The target was a nitroreductase family protein from a Candidatus Bathyarchaeota archaeon, possibly one domain of it, and the starting design was a helical minibinder of 67 residues.

Target sequence: MELIKLMKDRRSIRKYKGTPVSLEKVYQILEAGRYAPSGANLQPWIYIVITEESVKERIREECERVERKFHRKAPERFKAWLKEQGITPEKRFLTEAPILVVVAAYTKAPYWLESTWISIAYILLSVQSQGLGTLTYTPSETAFLNDILGLPSDYRPVAILPIGYPAEAPSPSTRPRKPLEQIVHLNRYGNKLELDEKCEDWVRVRVNP

Starting design: DDALVRRVERLAAAAFPDSEFRRAVMSYIRFVARSSSGSARRDLEDLLEWLRDGLRDSGNAAALEEF

Structure prediction before any mutation:
């Protein structure tokens, strides 16, 4: 599969089949993540693979408690809008996905957060390449994960990745992306590439160096 | 109104750096900002107050001084 196609096809998946995910697939996914670059090659990330239902249930309960706290204090117009959008504190994917991976990082390493997000990005693509689905989920508060998972205080959870076979209908469209001419600057901020005013497919011309 | 929207967006980013709830807040800000409703300013001001309270509770006083 072409790398750019893989990136374009990847979507956040919030509904999962109960079909088990093999340990082999999990290791292949995490192998991709461990090859991410990091500051001073310190590789500050760790992966906590969670398969036990009781642990997933405890994590979901705490995530939903944190979300309910913020939801309760929100302005009434915003709460009404959330209800209309079907956005609730409920995080069913945390128990419906057969696997959760909590990605945490050693906070004393330089660039620990940036390095860890590179690892997560590699994982997202690897999950897609295995025919699985995932999303990146960071609760508004993460300290409860240290208690649940026994993490030392100098390790901070960065994201929870549910992993499983998608139960959502395929969607061919992705969220729109800004065109390259809007985000690319030549040599200096604000210095845009000169476009051929007669060429309507500028992106094709500029993407193939 | 663009200035108010940008202030609310900056505060939301500071209050909820990496949560899925932040994405919902950002979507709502954009929804209200695109609305031609007469209550759009009030809705953004209510959201701003709520975000300030959230930052005050988290102890992020530097971000509060900007707002």
């Amino acid at each position: 599969m072409e790398l750019i196609k893989l990136m374009k096809d990847r979507r956040s998946i919030r509904k999962y089949k109960g079909t088990p995910v093999s340990l082999e697939k999990v290791y292949q996914i995490l192998e991709a993540g461990r090859y991410a670059p990091s500051g001073a090659n310190l590789q500050p990330w760790i992966y906590i693979v969670i398969t036990e239902e009781s642990v997933k249930e405890r994590i979901r309960e705490e995530c939903e408690r944190v979300e309910r706290k913020f939801h309760r204090k929100a302005p009434e117009r915003f709460k009404a809008w959330l209800k209309e959008q079907g956005i609730t504190p409920e995080k069913r994917f945390l128990t419906e996905a057969p696997i959760l991976v909590v990605v945490a990082a050693y906070t004393k390493a330089p660039y620990w957060l940036e390095s860890t997000w590179i690892s997560i990005a590699y994982i997202l693509l690897s999950v897609q390449s295995q025919g699985l689905g995932t999303l990146t989920y960071t609760p508004s508060e993460t300290a409860f994960l240290n208690d649940i998972l026994g993490l030392p205080s100098d390790y901070r959870p960065v994201a929870i990745l549910p992993i499983g076979y998608p139960a959502e209908a395929p969607s061919p469209s992705t969220r729109p992306r800004k065109p390259l001419e809007q985000i690319v600057h030549l040599n200096r901020y604000g210095n845009k590439l000169e476009l051929d005013e007669k060429c309507e497919d500028w992106v094709r011309v500029r993407v193939n160096p | 109104d663009d200035a108010l929207v940008r202030r609310v967006e900056r505060l939301a980013a500071a209050a909820f750096p990496d949560s899925e709830f932040r994405r919902a807040v950002m979507s709502y800000i954009r929804f209200v900002a695109r609305s031609s409703s007469g209550s759009a300013r009030r809705d953004l001001e209510d959201l701003l107050e709520w975000l300030r309270d959230g930052l005050r509770d988290s102890g992020n006083a530097a971000a509060l001084e900007e707002f």

The binder sat on the target mainly through its second and third helices. From helix 2, Phe21, Val25, Tyr28 and Phe31 covered an aromatic patch formed by the target's His71, Phe78 and Trp81, while Glu20 made salt bridges to the target's Arg14 and Lys91. From helix 3, Leu47 and Trp50 lay against the target's Pro75 and Phe78, and Asp43 paired with its Arg77. Phe16, in a binder loop, rested on the target's Phe70.

Every structure here, and every gain, loss or tie, was estimated by computation rather than measured. Each variant was compared with its parent, the best design up to that point.

## Gly54Val

Gly54Val, in helix 3, ranked far better than the starting design and became the parent. Neither residue touched the target steadily in this comparison. Elsewhere, the binder's Glu20 gained a backbone-to-backbone hydrogen bond with the target's Thr138, and its Arg23 no longer sat near the like charge of the target's Arg14. Replacing a flexible glycine may have steadied the helix, though the contacts at position 54 did not explain the gain.

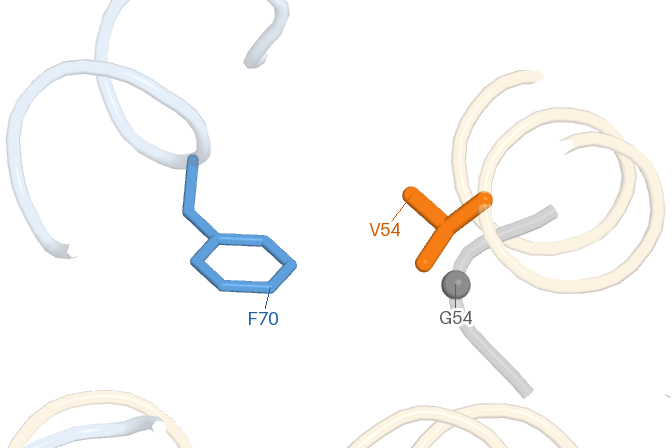
Gly54Val near the target's Phe70, with the old side chain in gray, the new one in orange and target residues in blue. Dashes in these pictures mark polar contacts in a single prediction; some don't hold up in repeat predictions, and the text doesn't count them.

## Ser19Leu

The loop substitution Ser19Leu ranked worse and was dropped. Serine had packed against the target's Thr138, whereas leucine found no steady partner. Neighboring Glu20 lost its contacts with the target's Tyr137 and Thr138, Trp50 lost its hydrogen bond to the backbone of the target's Lys73, and Arg23 approached the target's Arg14 and Arg175. The bulkier side chain probably fitted this loop poorly and shifted the pose.

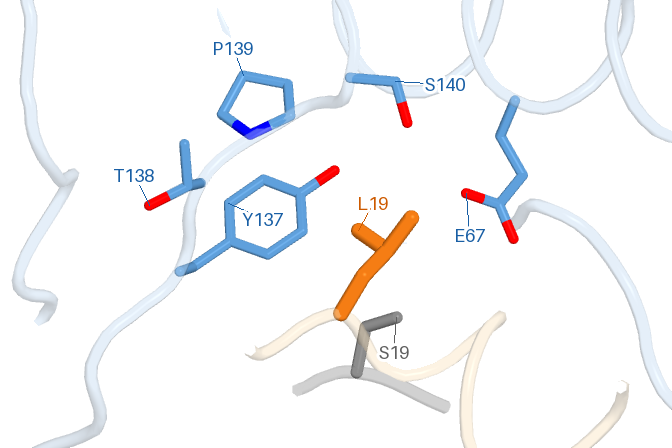
Ser19Leu by the target's Glu67 and Tyr137 to Ser140, with the old binder laid onto the new pose.

## Phe31Gln

With Phe31Gln in helix 2, the design ranked worse, so phenylalanine stayed. Ring packing against the target's Trp81 gave way to a hydrogen bond with the same residue, and the binder's Glu20 and Trp50 lost the same contacts as in the previous variant. A polar bond was apparently a poor exchange for covering the indole ring.

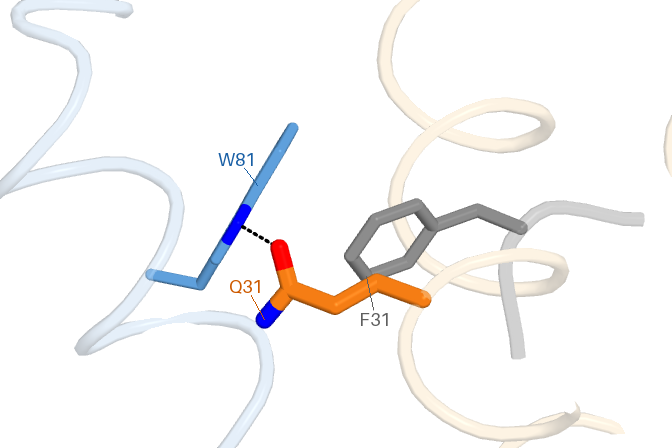
Phe31Gln beside the target's Trp81.

## Phe21Ser

Phe21Ser ranked about the same as the parent and was not kept. The helix 2 phenylalanine had touched the target's Phe70, His71 and Phe78, but serine reached only Phe70, and the binder's Glu20 lost its salt bridge to the target's Arg14. Val25 and Trp50 of the binder picked up packing on Phe70, which may have compensated.

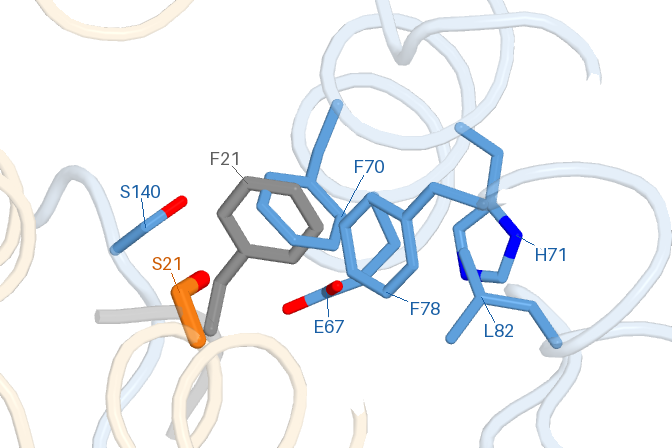
Phe21Ser among the target's Glu67, Phe70, His71, Phe78, Leu82 and Ser140.

## Ala24Phe

Ala24Phe, also in helix 2, ranked better and was carried forward. Alanine had only grazed the target's Phe78, Trp81, Leu82 and Ile87, while phenylalanine packed properly against Ile87. The binder also gained a backbone hydrogen bond from Glu20 to the target's Thr138, and packing of Tyr28 on the target's Arg77. The ring likely filled hydrophobic space that a methyl group left open.

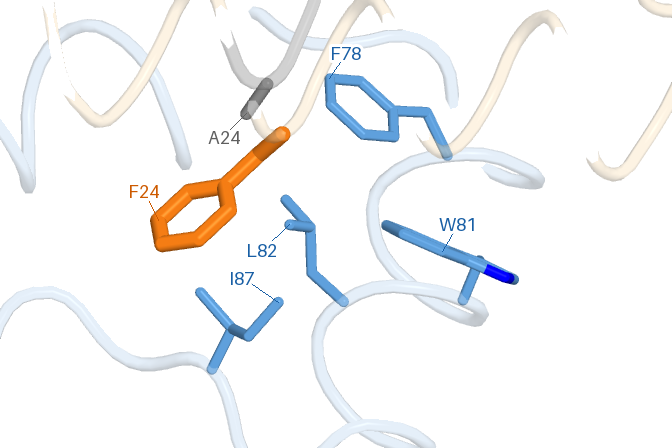
Ala24Phe with the target's Phe78, Trp81, Leu82 and Ile87.

## Val8Ala

Val8Ala left the ranking essentially unchanged, and the parent stood. This helix 1 position had no steady contact with the target as either residue, consistent with its tolerance of a smaller side chain.

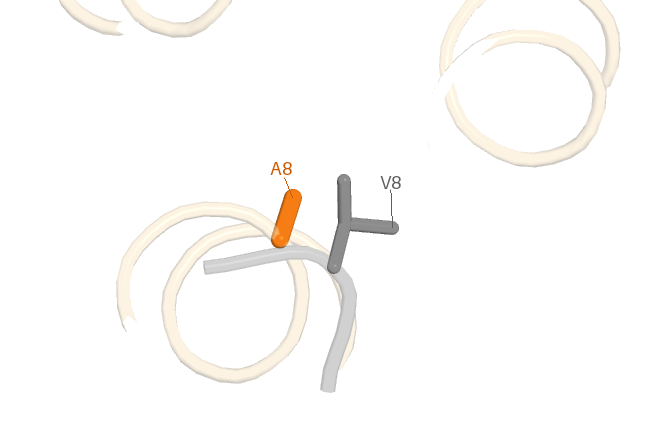
Val8Ala, with no target residue close enough to draw.

## Asp18Thr

The Asp18Thr variant ranked level with the parent and was set aside. In the binder's loop, aspartate had just brushed the target's Thr138, whereas threonine made a backbone hydrogen bond to it. The binder's Ser19 gained packing and a hydrogen bond with the target's Ser140, but Arg23 moved near the target's Arg14 again. These effects may have canceled.

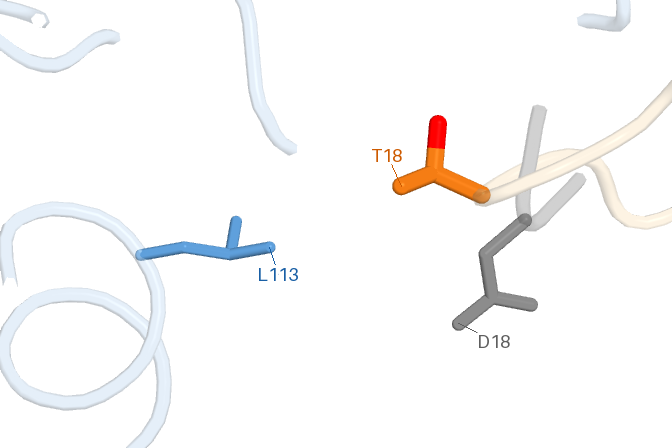
Asp18Thr and the target's Leu113.

## Phe21Gln

Phe21Gln made little difference to the ranking and was not adopted. Glutamine kept the contact with the target's Phe70 and gave up His71 and Phe78, instead packing on Ser140 and hydrogen bonding to its backbone and to Glu67. The binder's Glu20 also came near that like-charged glutamate. Together with the serine result, this suggested that position 21 did not need a ring, despite its aromatic neighbors.

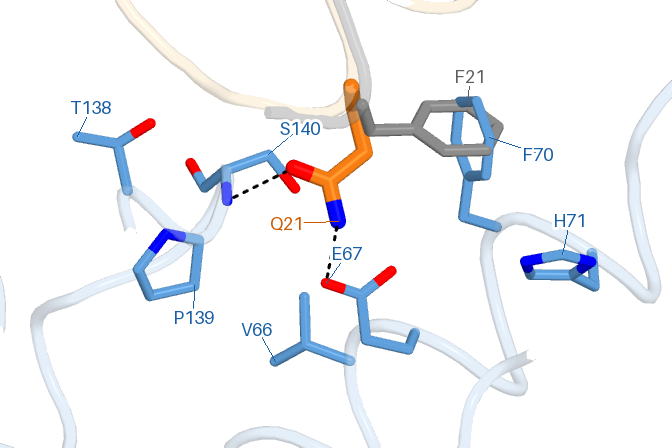
Phe21Gln among the target's Val66, Glu67, Phe70, His71 and Thr138 to Ser140.

## Ala63Leu

In helix 4, Ala63Leu ranked on a par with the parent, which was retained. Neither side chain engaged the target, and no contacts changed elsewhere.

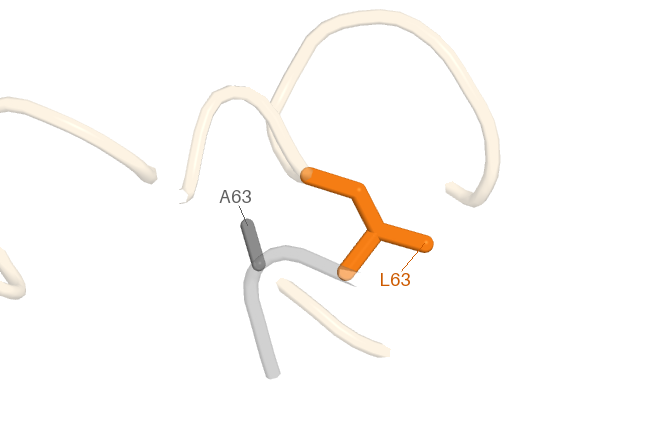
Ala63Leu, with the old binder laid onto the new pose and no target residue near enough to show.

## Asp43Glu

Asp43Glu, in helix 3, ranked worse and was discarded. Both acids packed on the target's Arg77 and formed a salt bridge with it, but the binder's Tyr28 lost its own packing on that arginine. The extra methylene may have held Arg77 away from the tyrosine, making reach important as well as charge.

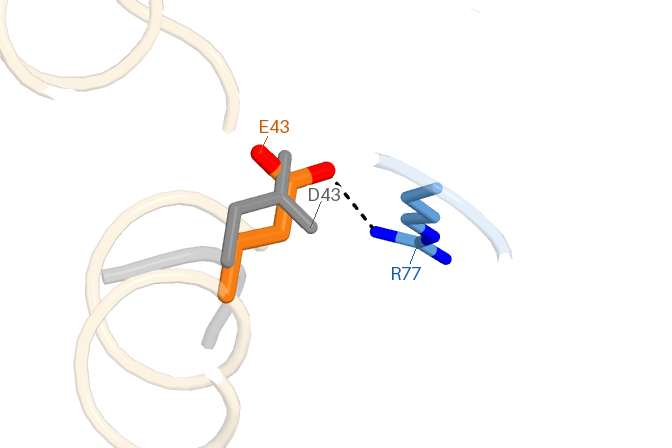
Asp43Glu facing the target's Arg77.

## Arg22Gly

The design ranked better with Arg22Gly, and this variant became the parent. Neither residue at this helix 2 position contacted the target steadily, and no other contact changed. The interface therefore offered no explanation, particularly as glycine usually destabilizes helices.

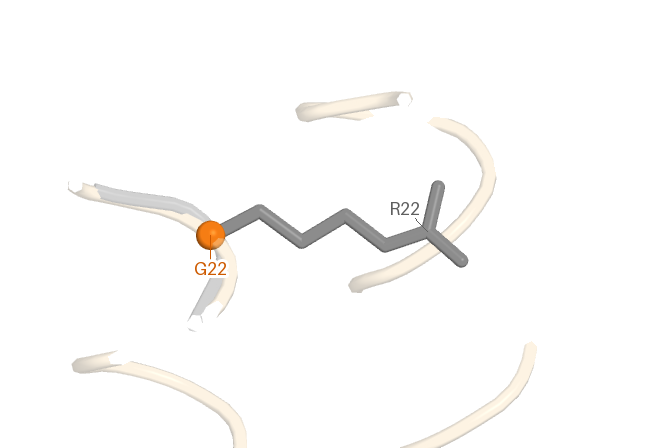
Arg22Gly, with no target residue within drawing range.

## Glu20Ala

Glu20Ala ranked far worse and was rejected. Glutamate had bridged to the target's Arg14 and Lys91, packed on Tyr137 and bonded through its backbone to Thr138. Alanine kept none of these contacts, not even the backbone bonds. The carboxylate probably anchored the start of helix 2, holding the main chain against the target's loop.

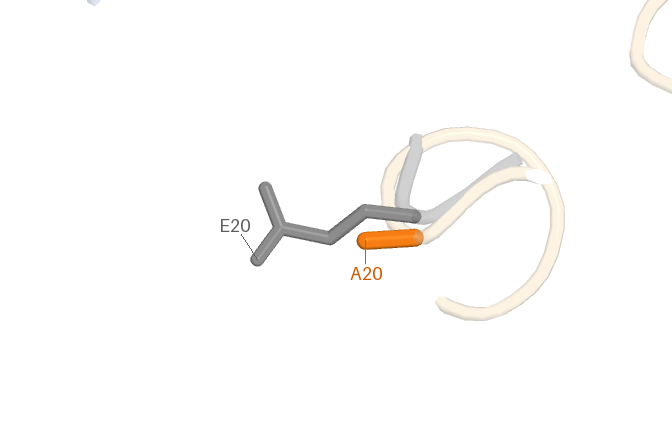
Glu20Ala, with the old binder laid onto the new pose and no target residue close enough to appear.

## Ser39Asp

Ser39Asp ranked no better or worse to speak of, so serine remained in helix 3. Its hydrogen bond to the target's Arg77 became a salt bridge. With the binder's Asp43 already paired to that arginine, a second acid perhaps had little to add.

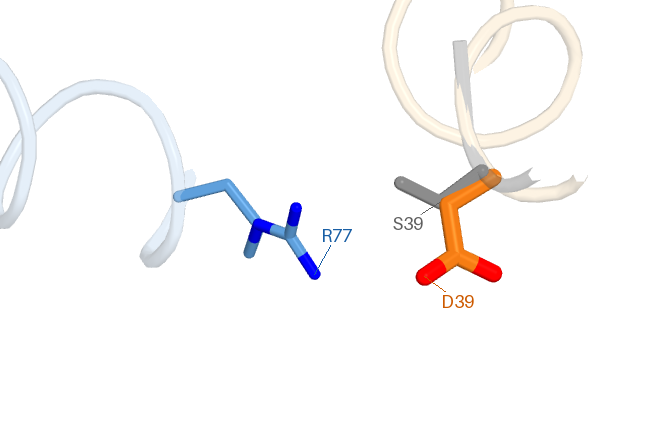
Ser39Asp next to the target's Arg77.

## Phe16Tyr

Phe16Tyr ranked far worse than the parent and went no further. The loop phenylalanine had packed on the target's Phe70 and Ser140, and tyrosine kept only Phe70. In helix 3, Leu47 lost its packing on the target's Pro75, and Val54 lost a contact it had by then made with Phe70. The added hydroxyl may have been hard to accommodate, disturbing the packing beyond the loop.

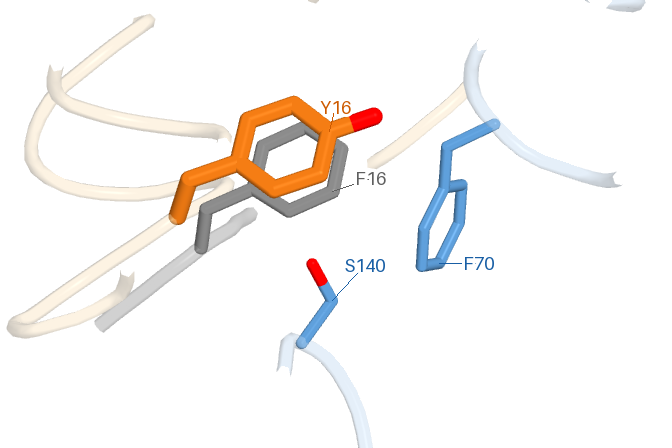
Phe16Tyr with the target's Phe70 and Ser140.

## Tyr28Lys

After Tyr28Lys in helix 2, the design ranked far worse, and the parent was kept. Tyrosine had packed against the target's Arg77, Phe78 and Trp81. The lysine variant could not be placed on the target with confidence, so its contacts were unknown. Losing a central ring and putting a positive charge near Arg77 were both plausible causes.

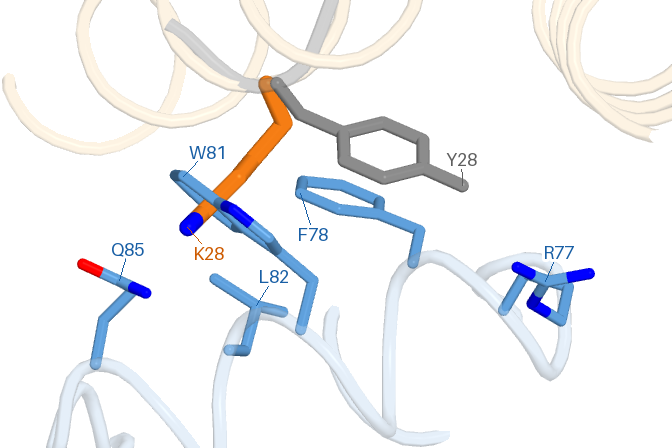
Tyr28Lys by the target's Arg77, Phe78, Trp81, Leu82 and Gln85, with the variant laid onto the parent's pose.

## The resulting design

The best design carried Gly54Val, Ala24Phe and Arg22Gly. It ranked far better than the start, and its interface was predicted with confidence.

Final sequence: DDALVRRVERLAAAAFPDSEFGRFVMSYIRFVARSSSGSARRDLEDLLEWLRDVLRDSGNAAALEEF

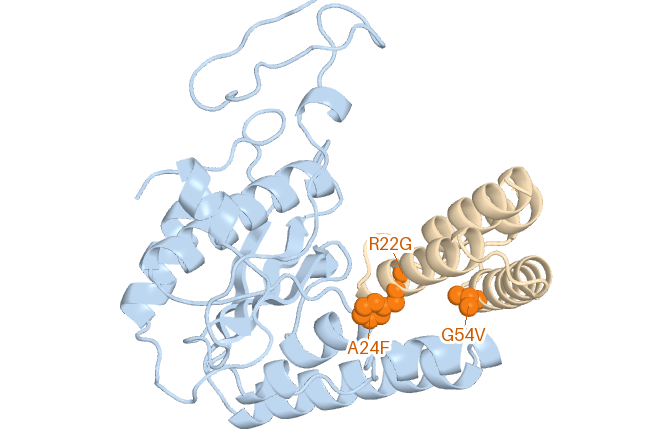
The whole final complex, with the target in pale blue, the binder in pale orange and side chains that differ from the start as orange spheres.

## What the target wants

The predictions favored aromatic cover for the target's hydrophobic surface: Tyr28 against Arg77, Phe78 and Trp81, Phe31 on Trp81, Phe24 on Ile87, and Phe16 on Phe70. The binder's Val25, Leu47 and Trp50 completed this surface but were never varied. Acids suited the target's basic residues, with Glu20 reaching Arg14 and Lys91, and the short Asp43 meeting Arg77. Valine at binder position 54 and glycine at 22 were also favored, for less clear reasons.

Binder position 21 tolerated polar side chains, and the substitutions at 8, 18, 39 and 63 were neutral. The predictions argued against removing the acid at 20, lengthening the one at 43, placing a bulky leucine at 19, adding a hydroxyl to the ring at 16, or trading the rings at 28 and 31 for charged or polar side chains.